The target is a HIT family protein from Bacteria candidate phyla, possibly a single domain of it, and the starting design is a helical minibinder of 63 residues. Every structure and outcome here is computed, and nothing said about binding has been measured.

Target sequence: MASIFSRIIAGEIPSYKIYEDELVYAFLDIHPLTPGHTLLIPKIEEPYFANLPQNYASALMLTAQKLAQALDRATGCKRTQLMIAGRDVPHTHLHLIPSNSMHDLRKEETLNLTPEEMKEIQSQILSFL

Starting design: MSEELSEELVELFEEILDYLARFGPEGMEAAERIFEELLERLKDDPEARRRIIEAYNRFQAQQ

A model of the two together, with the target as the first chain:
């Protein structure tokens, strides 16, 4: 059964798109821990990173490196931190979280940004890609 | 469709609706399109259609 992420990739569900190529898709998390919190996903519905075909795993990491540089510049954070998930939505996704401390990764509350604020952050990130 | 698969479909649909509600007006337009797509795909499954309609109605009542 297609995940919400697969529908975002297909364009059936809108997203704040940051990057897309043949193997991967990246978009803003609508429940961000910090401004610019980004999800990077493979264009294959595999929940577990370790089971990904090698080409998808490689594309994810190379893209994550490029996106982290853009996120650092767009947000002014000390560094973007990465976390890999795939249980809550059964589709591997890399969290890229612009961060100034490890506390930013452990927050329990997310930000409530308006669509206008999200579009502005999206635009800032895109300007550094 | 089995009752378990129908429940999974409704849960996925509700997750999508919750996402779309936070996305603003473009999200609400997408919610309507997805609802109509699901009804067409379920045209031969009246029970699944009824459950999807009920989920959409609950979602709209919350907006």
């Amino acid at each position: 059964m297609a995940s919400i992420f697969s529908r975002i990739i297909a364009g059936e569900i809108p997203s704040y798109k940051i990057y897309e190529d043949e193997l991967v898709y990246a978009f803003l998390d609508i429940h961000p821990l910090t401004p610019g919190h980004t999800l990077l996903i493979p264009k294959i519905e595999e929940p577990y990173f370790a089971n990904l075909p090698q080409n998808y795993a490689s594309a994810l990491m190379l893209t994550a490196q490029k996106l982290a540089q853009a996120l650092d510049r767009a947000t002014g954070c000390k560094r973007t931190q990465l976390m890999i998930a795939g249980r809550d939505v059964p589709h591997t996704h890399l969290h890229l979280i612009p961060s100034n401390s490890m506390h930013d990764l452990r927050k329990e509350e997310t930000l409530n940004l308006t669509p206008e604020e999200m579009k502005e952050i999206q635009s800032q990130i895109l300007s550094f890609l | 469709m089995s009752e378990e698969l129908s429940e999974e479909l409704v849960e996925l649909f509700e997750e999508i609706l919750d996402y779309l509600a936070r996305f603003g007006p473009e999200g609400m337009e997408a919610a309507e399109r997805i609802f109509e797509e699901l009804l067409e795909r379920l045209k031969d499954d009246p029970e699944a259609r009824r459950r999807i309609i009920e989920a959409y109605n609950r979602f709209q009542a919350q907006q």

The binder's first helix lies along a largely hydrophobic patch near the target's N-terminus. Binder L9 and L12 rest against target M1, and binder I16 against target I4 and I13. Binder Y19 sits among target I4, I8, I13 and I30 and hydrogen-bonds to the backbone of target P14. Further along, binder L20 meets target I13 and P14, binder R22 reaches target I30, H31 and N112, and binder F23 covers target P14, S15 and Y16. From the second helix, binder E26 and A30 touch target P14, binder I34 touches target I13, and binder R41 lies near target R7.

Each round makes an edit to the binder and compares it with the reference, the best design so far. The starting design is the first reference.

## Round 1: F23L

Q: What does F23L, in the first helix, do to the design?

A: The modelled interface deteriorates. The phenylalanine ring spreads over target P14, S15 and Y16, whereas the leucine variant cannot be placed reliably on the target. Aromatic rings stack well against proline, and leucine probably lacks the flat surface this stretch of loop needs.

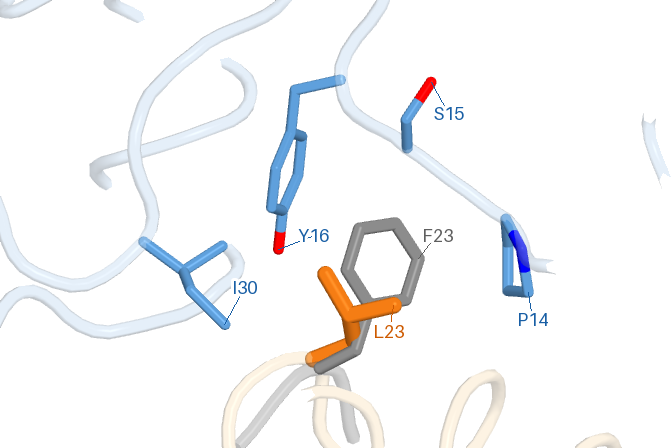
F23L beside target P14, S15, Y16 and I30, with the old side chain gray, the new one orange and the target's residues blue. Throughout, dashed lines are the polar contacts of just the one model drawn; only those that persist from model to model count as bonds in the text.

## Round 2: R41W

Q: How does R41W, in the second helix, compare?

A: It ranks lower. Binder R41 sits near target R7, and removing one of these positive charges might seem helpful, yet the tryptophan variant has no dependable pose. The bulky ring may cost more than the repulsion does, though the contacts cannot settle this.

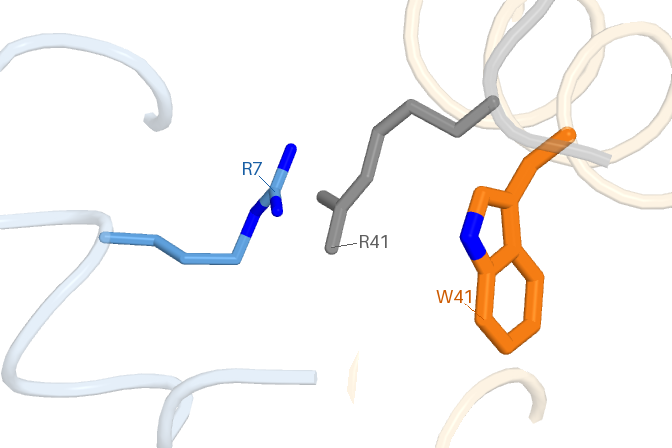
R41W shown with target R7.

## Round 3: E32R

Q: E32R reverses a charge on the second helix. What follows?

A: The design ranks higher and becomes the reference. Neither glutamate nor arginine keeps a steady contact with the target, so the contacts do not explain the gain. An indirect effect on this glutamate-rich binder's overall charge or helix stability is possible.

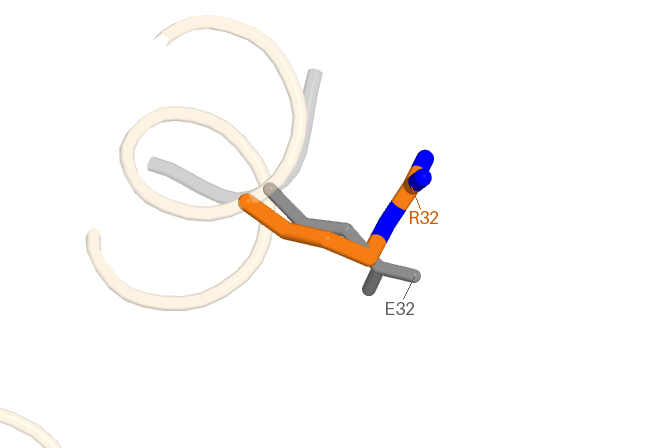
E32R, with no target residue close enough to be drawn.

## Round 4: R22L

Q: With E32R in place, what comes of R22L in the first helix?

A: The modelled interaction gets weaker. Arginine lies against target I30 and H31 and hydrogen-bonds to target H31 and N112. Leucine keeps the nonpolar contacts but cannot make those bonds, which suggests that the polar tip of arginine matters as well as its stem.

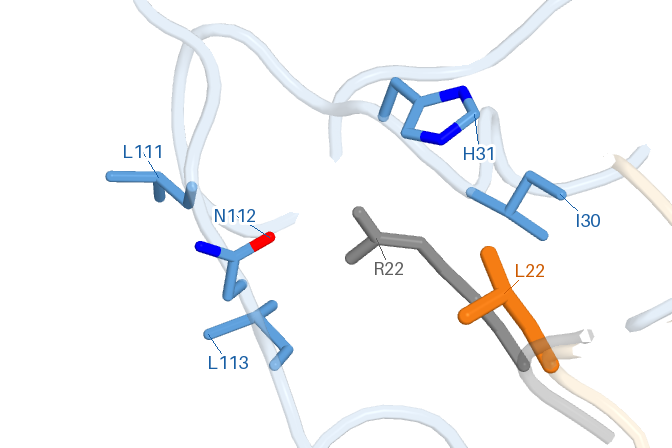
R22L among target I30, H31, L111, N112 and L113.

## Round 5: E26M

Q: What about E26M, early in the second helix?

A: This variant is expected to be a weaker binder. Methionine touches target P14 just as glutamate does, so no lost contact accounts for the result. A more hydrophobic side chain is not automatically a better neighbour for proline.

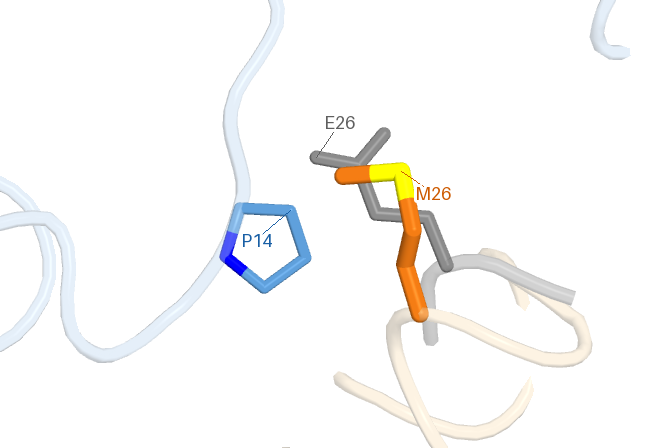
E26M next to target P14.

## Round 6: Y19D

Q: How does the first helix respond to Y19D?

A: The modelled interface deteriorates sharply. Tyrosine nestles among target I4, I8, I13 and I30 while bonding to the backbone of target P14. With aspartate, the prediction finds no convincing arrangement. A short, charged side chain would probably leave this greasy pocket unfilled and be costly to bury.

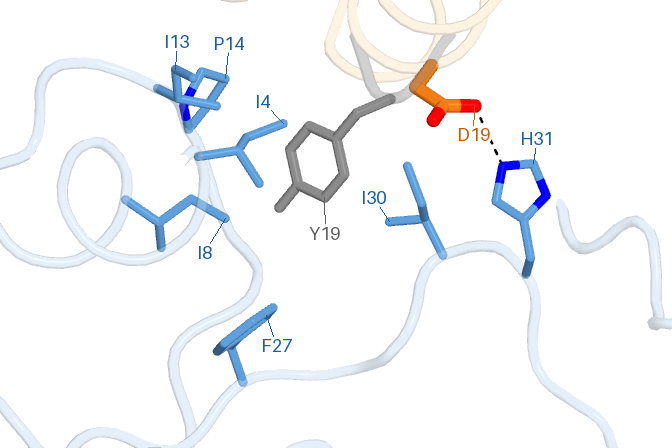
Y19D with target I4, I8, I13, P14, F27, I30 and H31.

## Round 7: E15M

Q: Where does E15M, also in the first helix, leave the design?

A: It is predicted to boost binding, and the reference now carries E15M/E32R. Glutamate only grazes target I4 and V89, while methionine settles against both. A flexible nonpolar chain plausibly suits these hydrophobic residues better than a carboxylate does. The gain comes even though binder R22 loses its hydrogen bond to target N112.

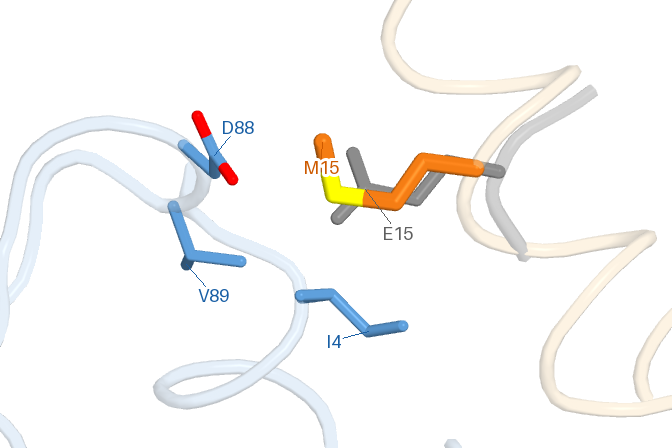
E15M near target I4, D88 and V89.

## Round 8: R22Q

Q: What happens when R22Q puts a neutral polar residue in the first helix?

A: The design ranks lower. In this reference, arginine contacts target I30 and H31 and hydrogen-bonds to H31 and the backbone of target L111. Glutamine keeps only the contact with I30, although binder L20 gains one with target I13. Taken with R22L, this suggests that the site needs arginine's long reach and hydrogen-bond donors together.

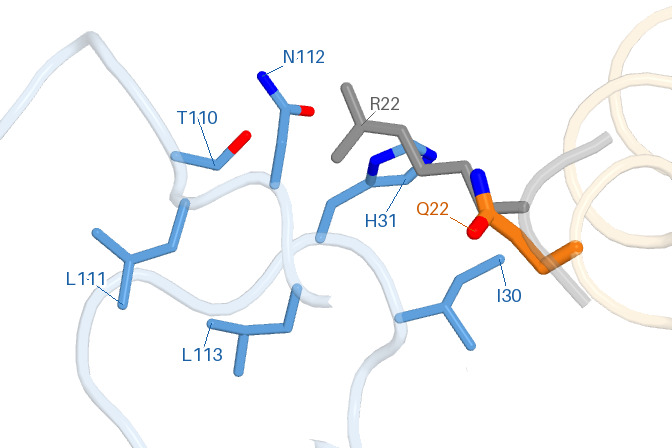
R22Q among target I30, H31, T110, L111, N112 and L113.

## Round 9: E26Q

Q: E26Q keeps the side chain's shape and removes its charge. How does it fare?

A: The modelled interaction gets weaker. The contact with target P14 survives, but others shift. Binder R22 loses its packing against target H31 and its bond to the backbone of target L111, while gaining a bond to the backbone of target I30. Binder L20 picks up target I13. Since the edit barely alters shape, the negative charge itself may matter.

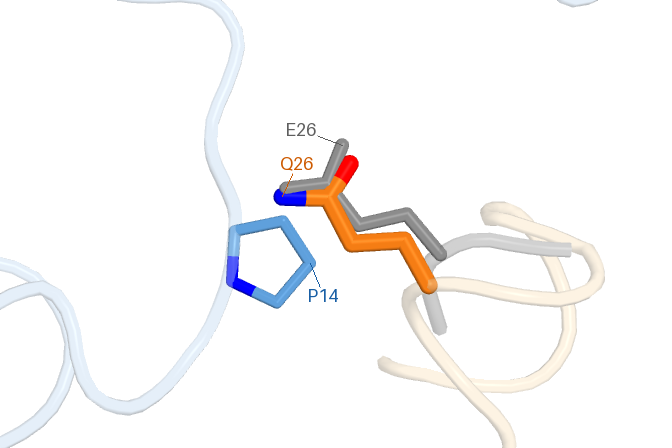
E26Q beside target P14.

## Round 10: E26K

Q: And if E26K makes that position positive?

A: The variant is expected to be a much weaker binder. Glutamate rests on target P14, but with lysine the binder's placement becomes uncertain. This fits a preference for negative charge, although no charged partner on the target appears to explain it.

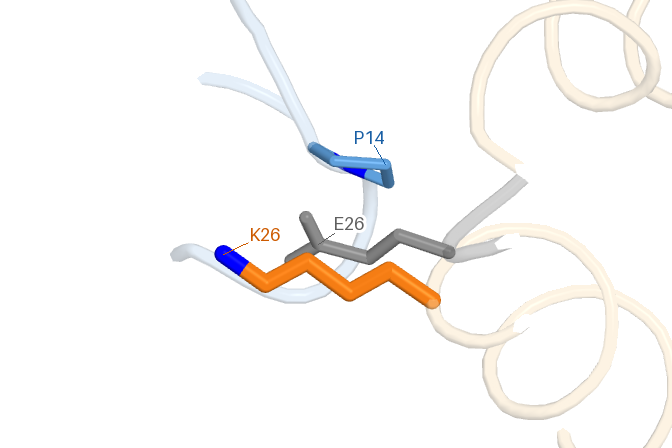
E26K shown with target P14.

## Round 11: E37M

Q: What is the effect of E37M, further along the second helix?

A: It is predicted to diminish binding greatly. Glutamate forms a salt bridge with target R7, which methionine merely brushes. Binder R22 regains its bond to target N112, but the lost charge pair probably outweighs that. The same substitution helps at binder position 15, where the neighbours are hydrophobic, so the partner appears to decide its value.

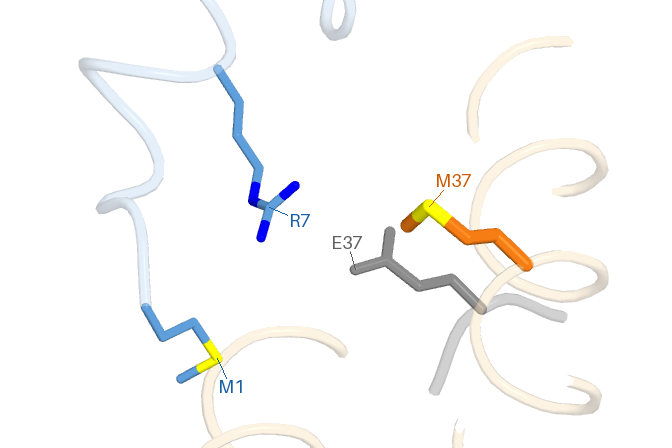
E37M with target M1 and R7.

## Round 12: E26L

Q: How does E26L, a branched hydrophobic replacement, compare?

A: It ranks far lower. Where glutamate has a contact with target P14, the leucine variant yields no trustworthy complex. Lost charge may contribute, but it cannot alone explain why leucine fares worse than methionine or glutamine.

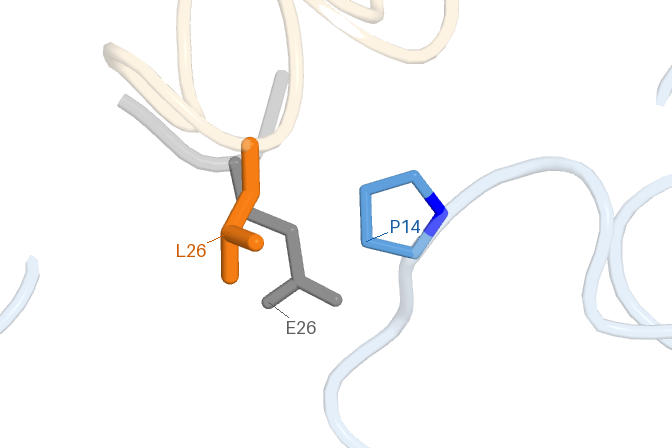
E26L next to target P14.

## Round 13: Y19L

Q: What does the prediction make of Y19L in the first helix?

A: The modelled interface deteriorates badly. Tyrosine's contacts with the target's isoleucines and its bond to the backbone of target P14 give way to an uncertain pose. Leucine is hydrophobic, but it is shorter and has no side-chain donor, so matching the pocket's greasiness appears insufficient.

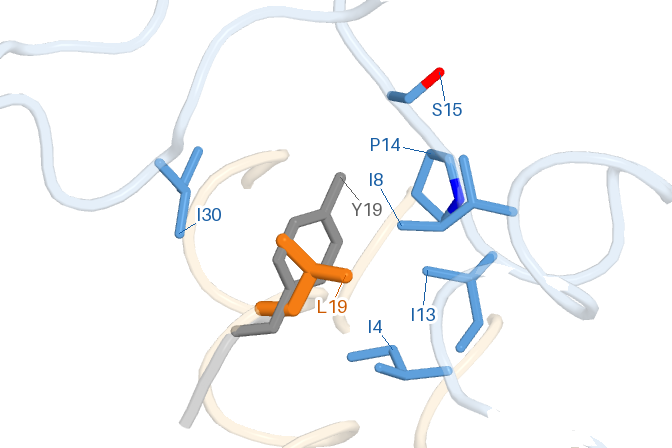
Y19L, with the variant laid onto the earlier design's pose, among target I4, I8, I13, P14, S15 and I30.

## Round 14: R33Y

Q: What follows from R33Y in the second helix?

A: The modelled interaction gets much weaker. Arginine hydrogen-bonds to the backbone of target E12, while tyrosine finds no lasting partner. Binder R22 also loses its bond to the backbone of target L111. Arginine's flexible, positive side chain probably reaches the loop in a way a rigid ring cannot.

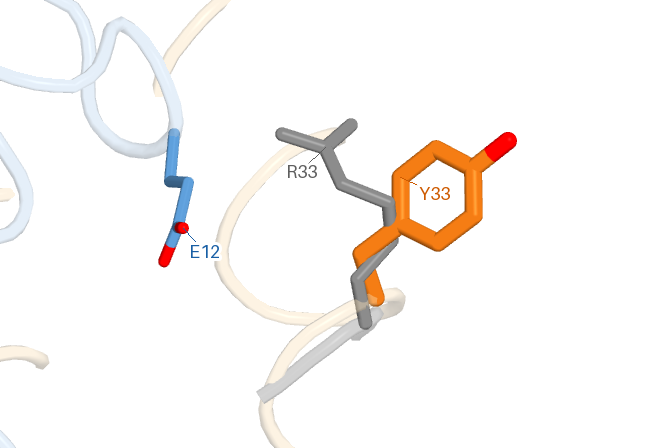
R33Y beside target E12.

## Round 15: Y19F

Q: Y19F removes only a hydroxyl group. What is the result?

A: The design ranks far lower. Phenylalanine retains the ring that lies among the target's isoleucines, yet the binder no longer docks with any certainty. The missing hydroxyl points to the hydrogen bond with the backbone of target P14 as a likely anchor.

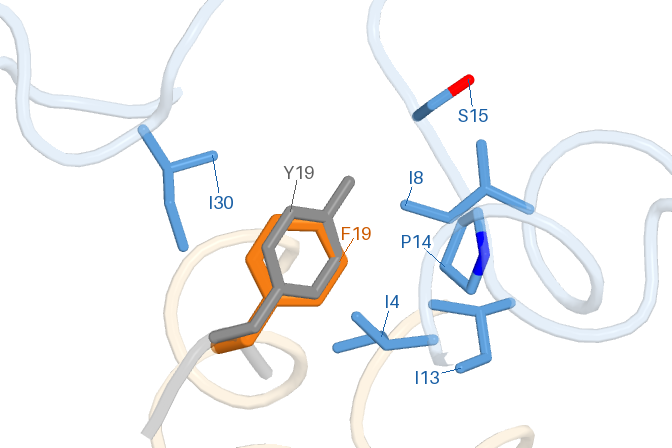
Y19F with target I4, I8, I13, P14, S15 and I30.

## Round 16: L38F

Q: How does L38F, in the second helix, turn out?

A: The modelled interface improves, and E15M/E32R/L38F becomes the reference. Leucine contacts target M1, whereas phenylalanine only skims target R7, so the contacts offer no clear reason. The larger ring might adjust how the binder's helices fit together.

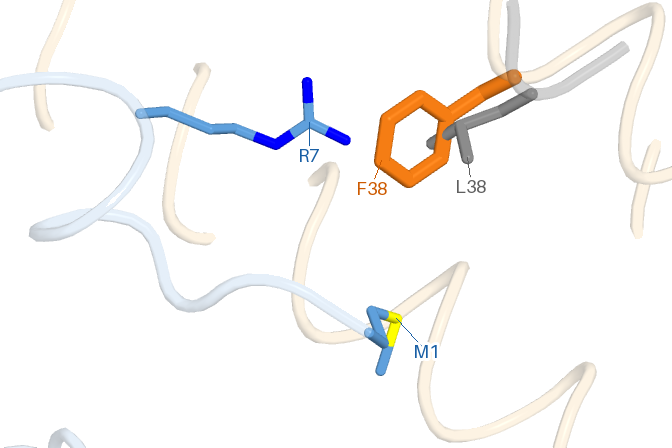
L38F near target M1 and R7.

## Round 17: Y19Q

Q: What does Y19Q do in this reference?

A: It is predicted to diminish binding, though less than the other replacements for this tyrosine. Glutamine keeps the bond to the backbone of target P14 and the contacts with target I8, I13 and I30, but loses target I4. Binder D18 gains contact with target H31, while binder R22 loses its bond to H31 and bonds through its own backbone to target Y16.

Aspartate, leucine and phenylalanine all lack such a donor and lose the pose. The hydrogen bond therefore seems to fix the binder in place, with the ring adding packing, although the changed reference clouds the comparison.

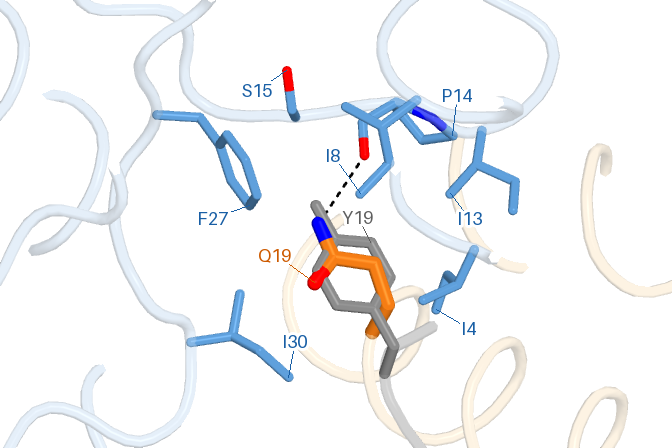
Y19Q among target I4, I8, I13, P14, S15, F27 and I30.

## Round 18: E26M

Q: How does E26M fare now that E15M and L38F are present?

A: Once again it ranks lower. Methionine preserves the contact with target P14, and binder E37 now lies near the like-charged target E12. That repulsion may contribute, but the loss on both references suggests a preference for glutamate itself.

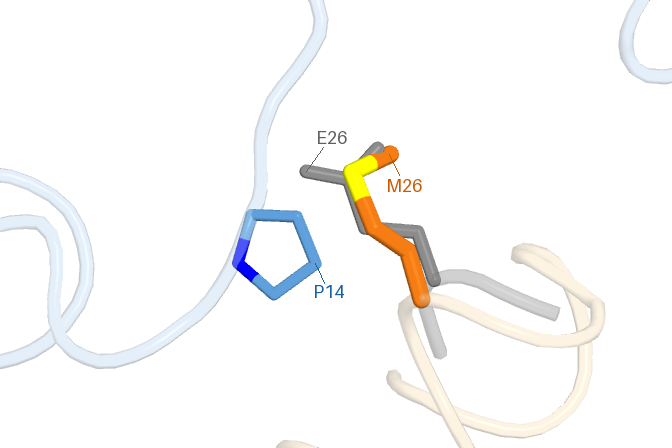
E26M shown with target P14.

## Round 19: A30E

Q: What comes of A30E in the second helix?

A: The variant is expected to be a far weaker binder. Both alanine and glutamate make only glancing contact with target E12 and P14, so the contacts reveal little. A larger, negative side chain may be unwelcome so close to the target's own glutamate.

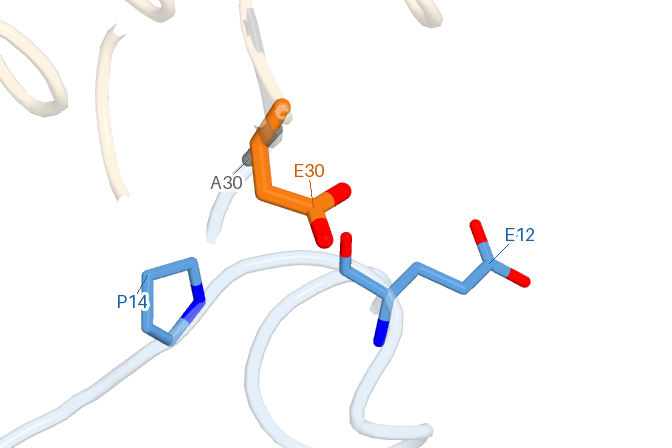
A30E beside target E12 and P14.

## What the target wants

The best design overall carries E15M/E32R/L38F. It ranks far higher than the starting design, and its interface is predicted with confidence.

Final design: MSEELSEELVELFEMILDYLARFGPEGMEAARRIFEEFLERLKDDPEARRRIIEAYNRFQAQQ

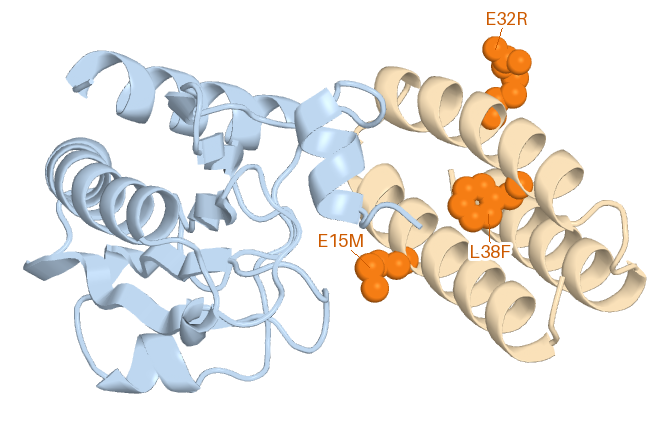
The whole final complex, with the target pale blue, the binder pale orange and the side chains that differ from the start as orange spheres.

The predictions favor a hydrophobic first-helix face with well-placed polar anchors. Binder Y19 is central, with a ring for the target's isoleucine pocket and a hydroxyl for the backbone of target P14. Binder position 23 favors an aromatic ring over target P14 to Y16, and position 15 favors methionine against target I4 and V89. Binder L9, L12, I16, L20 and I34 complete the nonpolar surface, though no round tests them.

Around that surface, the predictions favor arginine at binder position 22 for the target's H31 region, arginine at 33 for the backbone of target E12, and glutamate at 37 for target R7. They also favor glutamate at binder position 26, alanine at 30, arginine at 32 and phenylalanine at 38, for reasons the contacts leave open.

The edits to avoid, by these predictions, are those that strip Y19 of its ring or hydroxyl, shrink F23, remove the charge of E26, put glutamate at binder position 30 or put tryptophan at 41. Added hydrophobicity is favored where it meets the target's nonpolar side chains at I4 and V89, and disfavored where it replaces a hydrogen bond or salt bridge.